Target, a DUF1499 domain-containing protein from Anaeromicrobium: MKTGWIGLGAITVYTYSKNNSIPNNLGVHEGRLAKLPYARKGVSTQTNNFEKQIEPMKFKGSLEKSKERIKKIINRYSNSKIIKEEKNYLHVVFESSKMKFKDDVEFYFNEEKKIIDCRSVARVGYYDFKVNRKRYAKIREEYR

Starting binder, a nanobody (VHH) numbered sequentially along its chain: EVQLVESGGGLVQAGGSLRLSCVASGILLELISMAWYRQPPGNERDWVATIFGDDIEYADSVKGRFTVSRDNAKNTLYLQMNSLEPEDTATYYCWDELFEIWGQGTLVTVSS

Folding the sequences together gives this model.
């Protein structure tokens, strides 16, 4: 009867594994970042969900200048790592200090609209969009 | 292995009450974060409430009217819905946040 039930040890191992795995839905597809998960652990410039919505940043000059400005800001965060960089895209991982929980932050530099779209999502957690929202607000303020 | 089965939905007049149940197997609900979501007709699923341990959080739209509870002996999550309004009409789902598992849903219809 109890065969196949999941205990605390298995939960811990699973959580560790999920936190250390890059999600498979990252990236830009037809001008869009992935939809946010149903869990309340992320924010996006491209969502219609008002609770999870954040405002995009505008280019400052060219796409290249805008991207370099973002990278400069990100590099000031000791808990950040740029994992992937493309012409119009950055994938950054932020890590918490104690539990080493990871957030995936993606920037899409949209040349047509001259805006920077962003998606910021915790890998693990049930209530983490406040952290992602606060960090984005700080980056946006520094970007001005 | 983790399964969630919702029940308790039905037709109710505005101002009425219903209690929904979510019976879980394969994992103890007290060890994970659980949530209630609802999907109004023609809309996406909206968050209703989350419970993890003793911490409970509610969407503003249901605060004061809905109460989440958990019976650890029965491994069952409850949603007590009071002062129901037609806007509460939806299919209600329980959600295992850890493994991202949904139940099948239970329909609640609130008539005016």
């Amino acid at each position: 009867m109890k065969t196949g039930w999941i205990g605390l040890g298995a939960i811990t191992v699973y959580t560790y594994s999920k936190n250390n795995s890059i999600p498979n839905n990252l990236g830009v597809h037809e001008g869009r970042l992935a939809k946010l998960p149903y869990a309340r652990k992320g924010v996006s410039t491209q969502t219609n969900n008002f609770e999870k919505q954040i405002e995009p940043m505008k280019f400052k000059g060219s796409l290249e200048k805008s991207k370099e400005r973002i990278k400069k800001i990100i590099n000031r965060y000791s808990n950040s790592k740029i994992i992937k960089e493309e012409k119009n895209y950055l994938h950054v991982v932020f890590e918490s200090s104690k539990m080493k929980f990871k957030d995936d932050v993606e920037f899409y530099f949209n040349e047509e609209k001259k805006i920077i779209d962003c998606r910021s999502v915790a890998r693990v957690g049930y209530y983490d969009f406040k952290v992602n929202r606060k960090r984005y607000a700080k980056i946006r303020e520094e970007y001005r | 292995e983790v399964q969630l089965v919702e029940s308790g939905g039905g037709l109710v007049q505005a101002g009425g009450s219903l209690r929904l149940s979510c019976v879980a197997s394969g994992i103890l609900l007290e060890l994970i974060s659980m949530a209630w979501y609802r999907q109004p007709p023609g809309n996406e699923r909206d968050w209703v409430a989350t419970i993890f341990g003793d911490d409970i959080e509610y969407a503003d739209s249901v605060k004061g009217r809905f109460t989440v509870s958990r019976d650890n002996a029965k491994n069952t999550l409850y949603l007590q819905m009071n002062s129901l309004e037609p806007e509460d009409t939806a299919t209600y789902y329980c959600w295992d946040e850890l493994f991202e598992i949904w139940g099948q849903g239970t329909l609640v219809t609130v008539s005016s």

The site includes a nonpolar patch around the target's loop residues Trp5 and Ile6 and helix residues Ile11 and Tyr14, which the binder's CDR1 and CDR3 meet. Further loops present Tyr38, Ala39 and Tyr126, while the target's Lys18 and Arg40 form salt bridges with binder glutamates. All structures here are computed, and the outcomes reflect predicted interfaces rather than measured binding.

## Trial 1: F52M/L98A

F52M/L98A is expected to hurt. In CDR2, Met52 still meets the target's Tyr126, but in CDR3, Ala98 only grazes the target's Ile11 and Tyr14, which Leu98 covers. Alanine may be too short for this patch, though either replacement could be responsible.

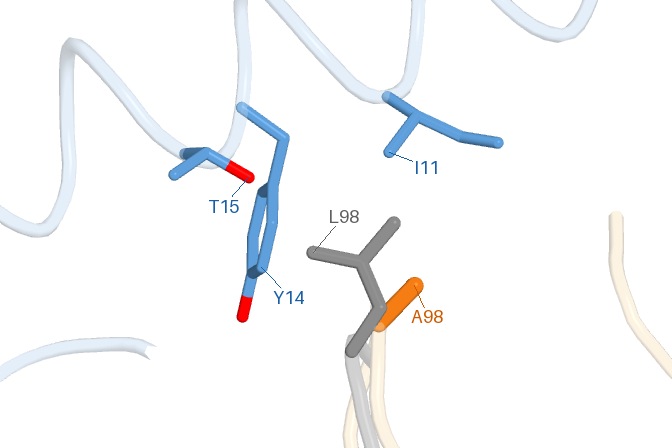
L98A near the target's Ile11, Tyr14 and Thr15, with the old side chain gray, the new one orange and target residues blue. Each close-up shows one of several predicted models, with close polar atoms joined by dashes; the description keeps to bonds found in a majority of the models.

## Trial 2: S33A/F52W

S33A/F52W is predicted to be neutral, and the parent sequence stays. Ala33 in CDR1 and Trp52 both keep their predecessors' contact with the target's Tyr126. The larger ring finds no additional partner.

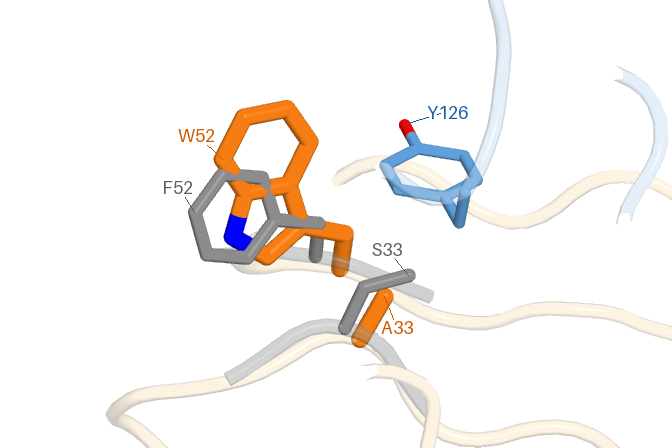
S33A and F52W beside the target's Tyr126.

## Trial 3: S33P

S33P is predicted to be harmless, but is not adopted. Proline lies against the target's Tyr126 as serine does, suggesting that this contact needs no hydroxyl.

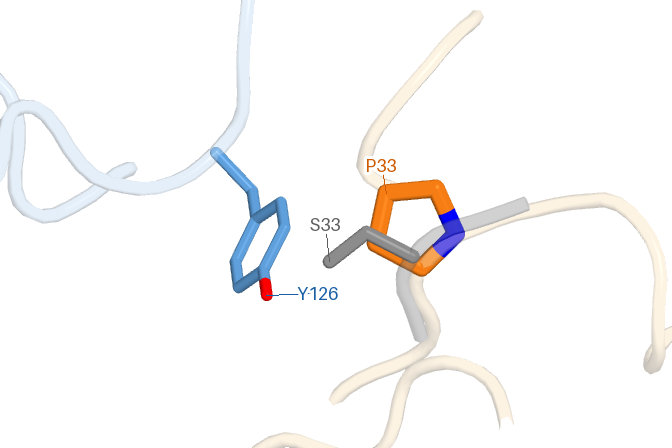
S33P beside the target's Tyr126.

## Trial 4: S33K/F99S

With S33K/F99S, the modelled interface deteriorates sharply, and the binder cannot be placed reliably. A long, charged lysine replaces the serine next to the target's Tyr126, and CDR3 loses the Phe99 ring that covers the target's Ile6 and Tyr14. Crowding and lost nonpolar surface are both plausible causes.

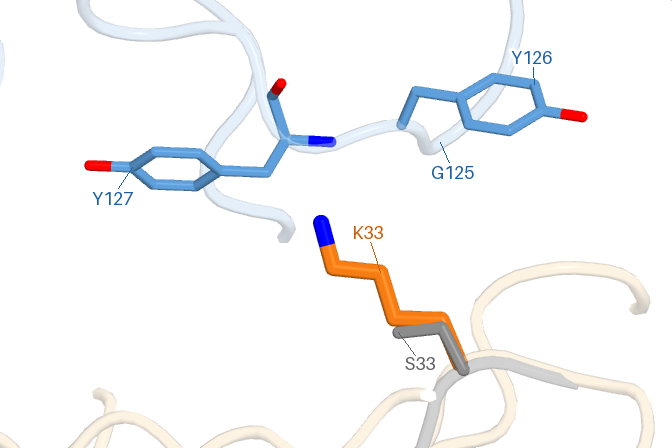
S33K near the target's Gly125, Tyr126 and Tyr127.

## Trial 5: F52E/E97I

F52E/E97I comes out behind in the prediction. Glu52 hardly reaches the target's Tyr126, and the binder's Ser33 loses that contact too. In CDR3, Ile97 keeps Glu97's contact with the tyrosine but not with the target's Ala39. Trading an aromatic ring for a carboxylate probably leaves Tyr126 less well covered.

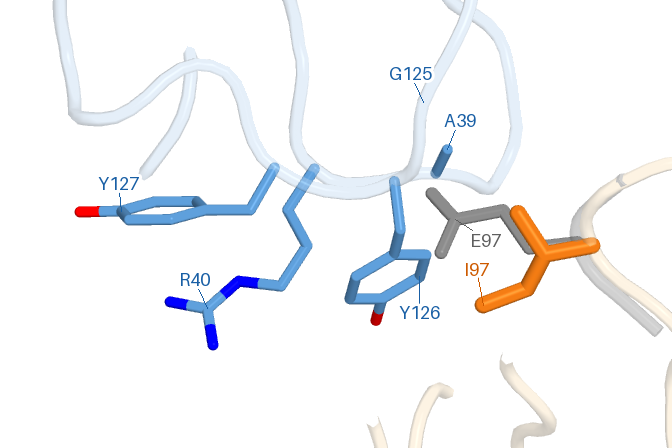
E97I among the target's Ala39, Arg40, Gly125, Tyr126 and Tyr127.

## Trial 6: L98V

L98V is predicted to be neutral and is not retained. The shorter valine holds the target's Tyr14 but gives up Ile11, which the binder's Phe99 now reaches, perhaps compensating.

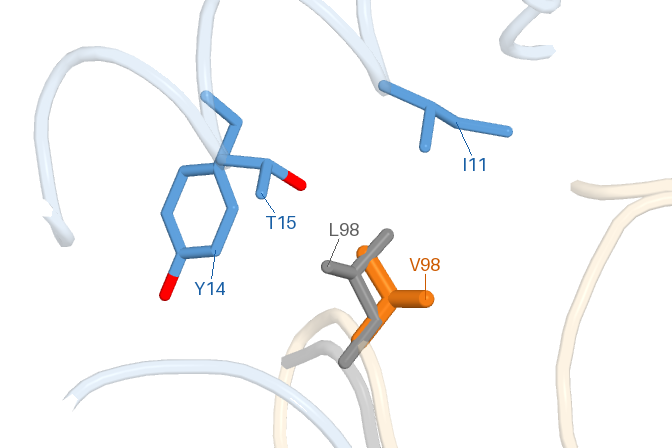
L98V near the target's Ile11, Tyr14 and Thr15.

## Trial 7: I32M/F99M

I32M/F99M is predicted to be strongly deleterious, with no dependable binding mode. In the parent sequence, Ile32 of CDR1 only brushes the target's Ile11, whereas Phe99 spans the target's Ile6 and Tyr14. Methionine is nonpolar but flexible, and may be a poor substitute for that flat ring, though a cost at position 32 is also possible.

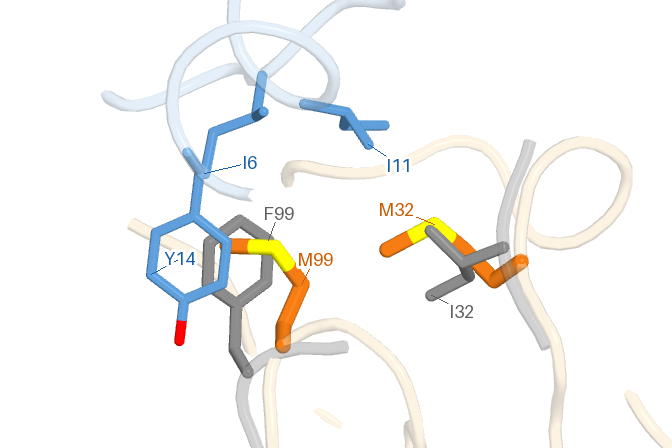
I32M and F99M near the target's Ile6, Ile11 and Tyr14.

## Trial 8: I27S/L31D

I27S/L31D falls far behind in the prediction, leaving the binder's position uncertain. Both original CDR1 residues rest against the target's Ile11, and Ile27 also meets its Ile6. A small hydroxyl side chain and a carboxylate are likely poor partners for these hydrocarbons.

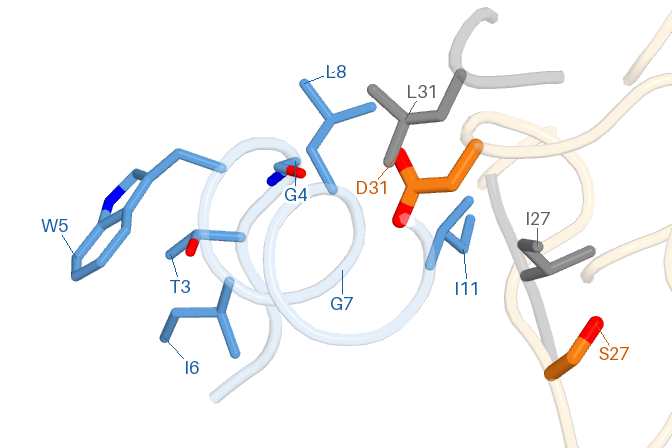
I27S and L31D near the target's Thr3 to Leu8 and Ile11.

## Trial 9: L98M/F99R

L98M/F99R is expected to hurt severely, and no convincing complex emerges. Both residues that cover the target's Tyr14 change together. Arginine brings charge to a nonpolar patch and is the likelier culprit, but methionine is not tested separately.

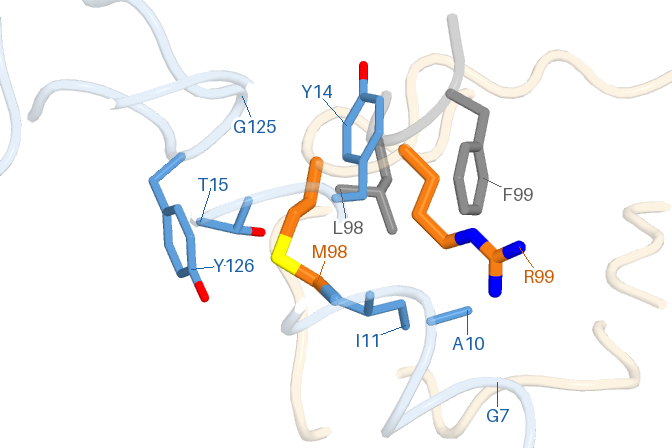
L98M and F99R near the target's Gly7, Ala10, Ile11, Tyr14, Thr15, Gly125 and Tyr126.

## Trial 10: E97T/L98V

E97T/L98V is predicted to be beneficial and becomes the parent sequence. Thr97 keeps the target's Tyr126 while releasing Ala39, and Val98 meets both Ile11 and Tyr14 on the helix. The binder's Phe99 also gains the target's Ile11, and its Leu31 gains Gly7. Since L98V alone is neutral, the benefit points to E97T or the combination. Glu97 has no salt bridge to lose, and a compact, uncharged residue may sit more easily against the tyrosine.

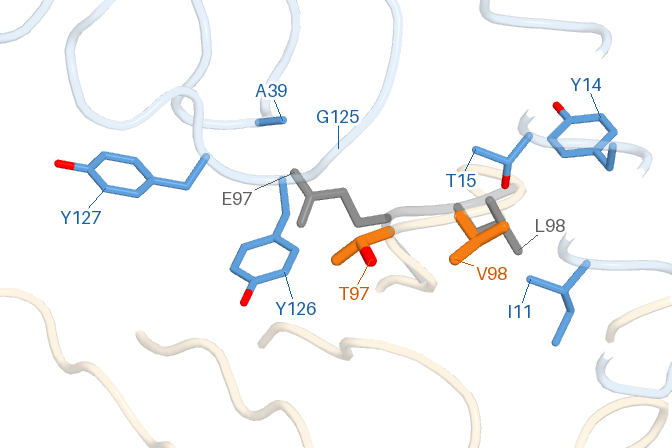
E97T and L98V near the target's Ile11, Tyr14, Thr15, Ala39, Gly125, Tyr126 and Tyr127.

## Trial 11: I27T/F52W

The modelled interface deteriorates with I27T/F52W. Thr27 hydrogen-bonds to the backbone of the target's Ile6 but loses isoleucine's nonpolar contacts with Ile6 and Ile11. Trp52, unlike in trial 2, has no lasting contact with the target. The new bond apparently does not make up for these losses.

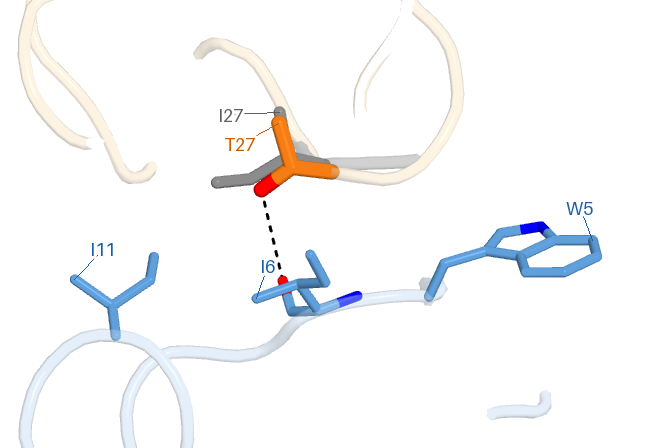
I27T near the target's Trp5, Ile6 and Ile11.

## Trial 12: V98Y/F99N

V98Y/F99N is predicted to be very harmful, and the model settles on no trustworthy arrangement. Polar asparagine replaces the ring that now spans the target's Ile6, Ile11 and Tyr14. A tyrosine one position earlier does not rescue the design and may itself crowd the helix.

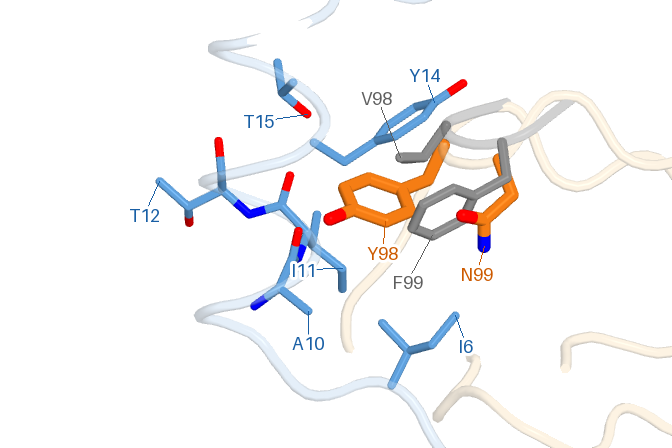
V98Y and F99N, laid onto the earlier design's pose, near the target's Ile6, Ala10, Ile11, Thr12, Tyr14 and Thr15.

## Trial 13: I32A

I32A is predicted to be deleterious. Alanine loses a marginal contact with the target's Ile11, but the effect spreads: the binder's Ile27 leaves the target's Ile6, and its Leu31 leaves Ile11. Ile32 therefore seems to support the shape of CDR1.

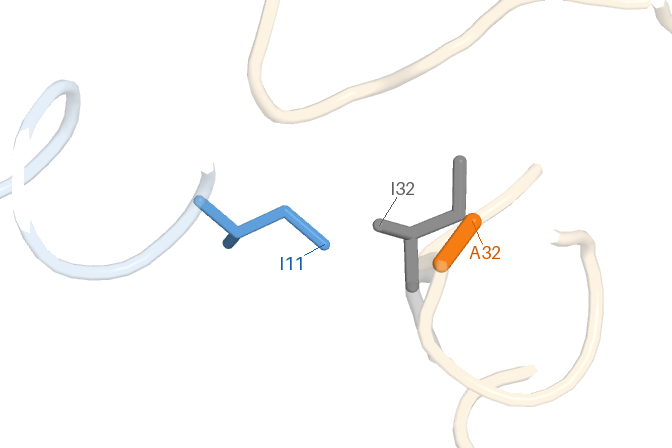
I32A near the target's Ile11.

## Trial 14: T50F/F99V

T50F/F99V comes out far behind. Val99 only skims the target's Ile6 and Tyr14 and misses Ile11. In CDR2, Phe50 meets the target's Tyr126 as Thr50 does, and the binder's Trp47 and Trp95 gain contacts there. However, the binder's Ser33 loses that tyrosine, and its Glu44 loses a salt bridge to the target's Lys35. Valine appears too small to replace Phe99, though the bulk of Phe50 may contribute.

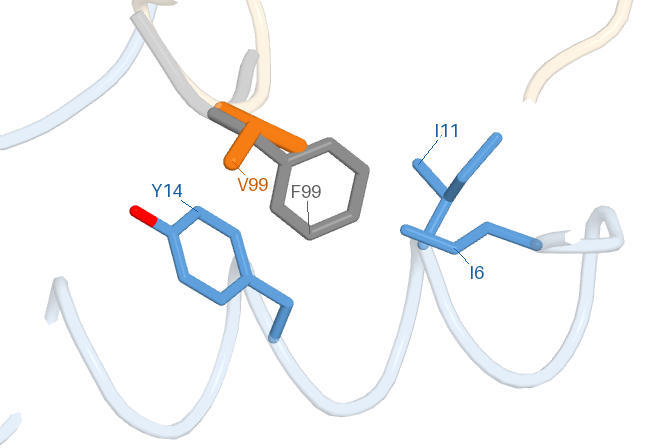
F99V near the target's Ile6, Ile11 and Tyr14.

## Trial 15: S33A/M34I

S33A/M34I is expected to help, and both replacements join the parent sequence. Ala33 keeps serine's contact with the target's Tyr126, while neither residue at position 34 steadily touches the target. The contacts do not explain the gain. Ile34 might brace CDR1 from within, but its effect is not isolated.

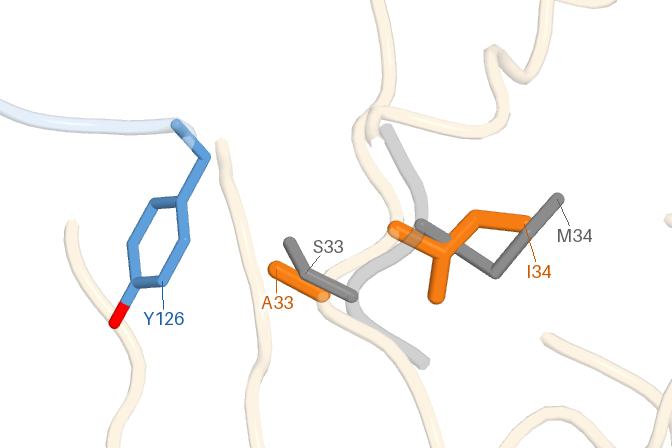
S33A and M34I with the target's Tyr126.

## Trial 16: T50V

With T50V, the modelled interface improves, and the replacement is carried forward. Valine keeps threonine's shape and its contact with the target's Tyr126, but swaps the hydroxyl for a methyl group. That more nonpolar surface probably suits the aromatic ring.

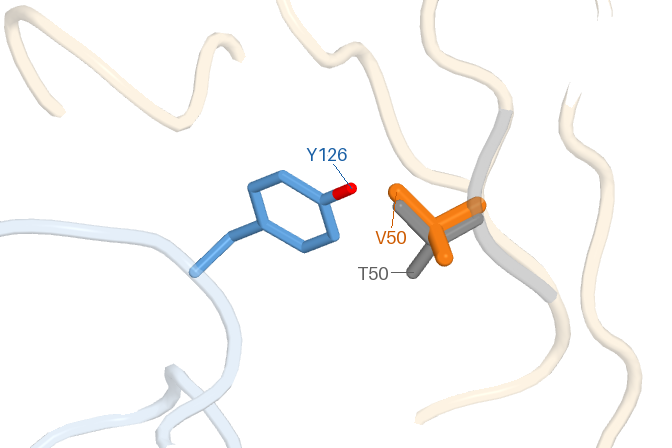
T50V beside the target's Tyr126.

## Trial 17: L28Y/F52I

L28Y/F52I is predicted to be harmful. In CDR1, Tyr28 retains the target's Trp5, adds Met1 and hydrogen-bonds to the backbone of Lys2. Ile52, however, scarcely reaches the target's Tyr126, and the binder's Ala33 loses it, although Trp47 and Trp95 of the binder move into contact. Losing the Phe52 ring may outweigh the additions.

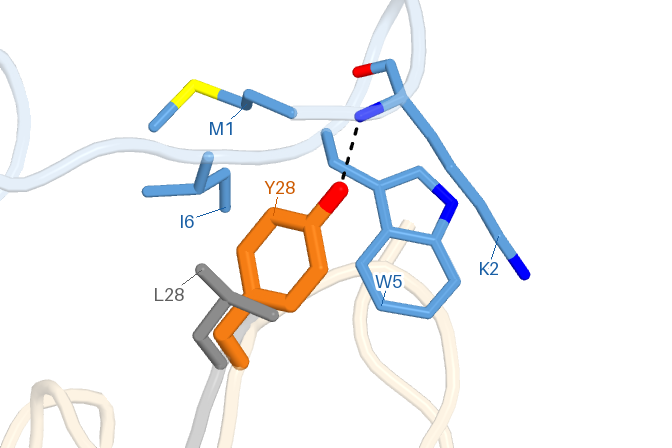
L28Y near the target's Met1, Lys2, Trp5 and Ile6.

## Final design and target preferences

The best design, from trial 16, carries S33A/M34I/T50V/E97T/L98V and comes out far ahead of the start, with a confidently predicted interface.

Final sequence: EVQLVESGGGLVQAGGSLRLSCVASGILLELIAIAWYRQPPGNERDWVAVIFGDDIEYADSVKGRFTVSRDNAKNTLYLQMNSLEPEDTATYYCWDTVFEIWGQGTLVTVSS

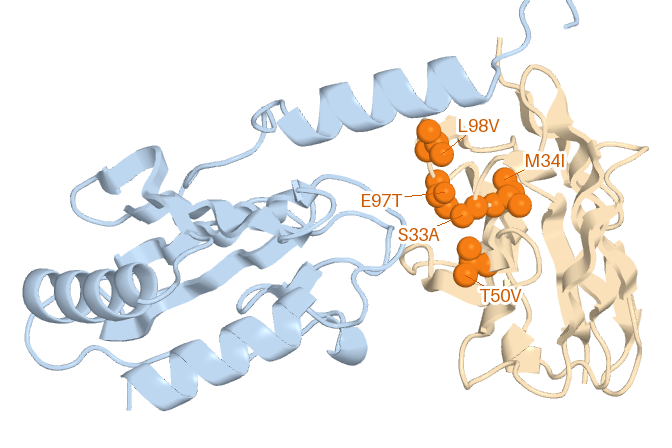
The final complex, with the target pale blue, the binder pale orange and the side chains that differ from the start as orange spheres.

Against the target's Ile6, Ile11 and Tyr14, the predictions favor nonpolar binder residues: Ile27, Leu31, valine or leucine at 98, and Phe99, with Ile32 in support. Every variant lacking Phe99 fares far worse, although each carries a second replacement. Around the target's Tyr126, they favor compact, uncharged Ala33, Val50 and Thr97, together with the ring of Phe52.

The favored design also keeps contacts that are never varied directly. The binder's Gly26 hydrogen-bonds to the backbone of the target's Ile6, its Tyr37, Arg45, Trp95 and Trp102 surround the target's Tyr38, and its Glu57 and Glu100 pair with the target's Arg40 and Lys18, respectively. The predictions argue against polar or charged residues on the nonpolar patch, shrinking Ile32, and giving up the aromatic rings at binder positions 52 and 99.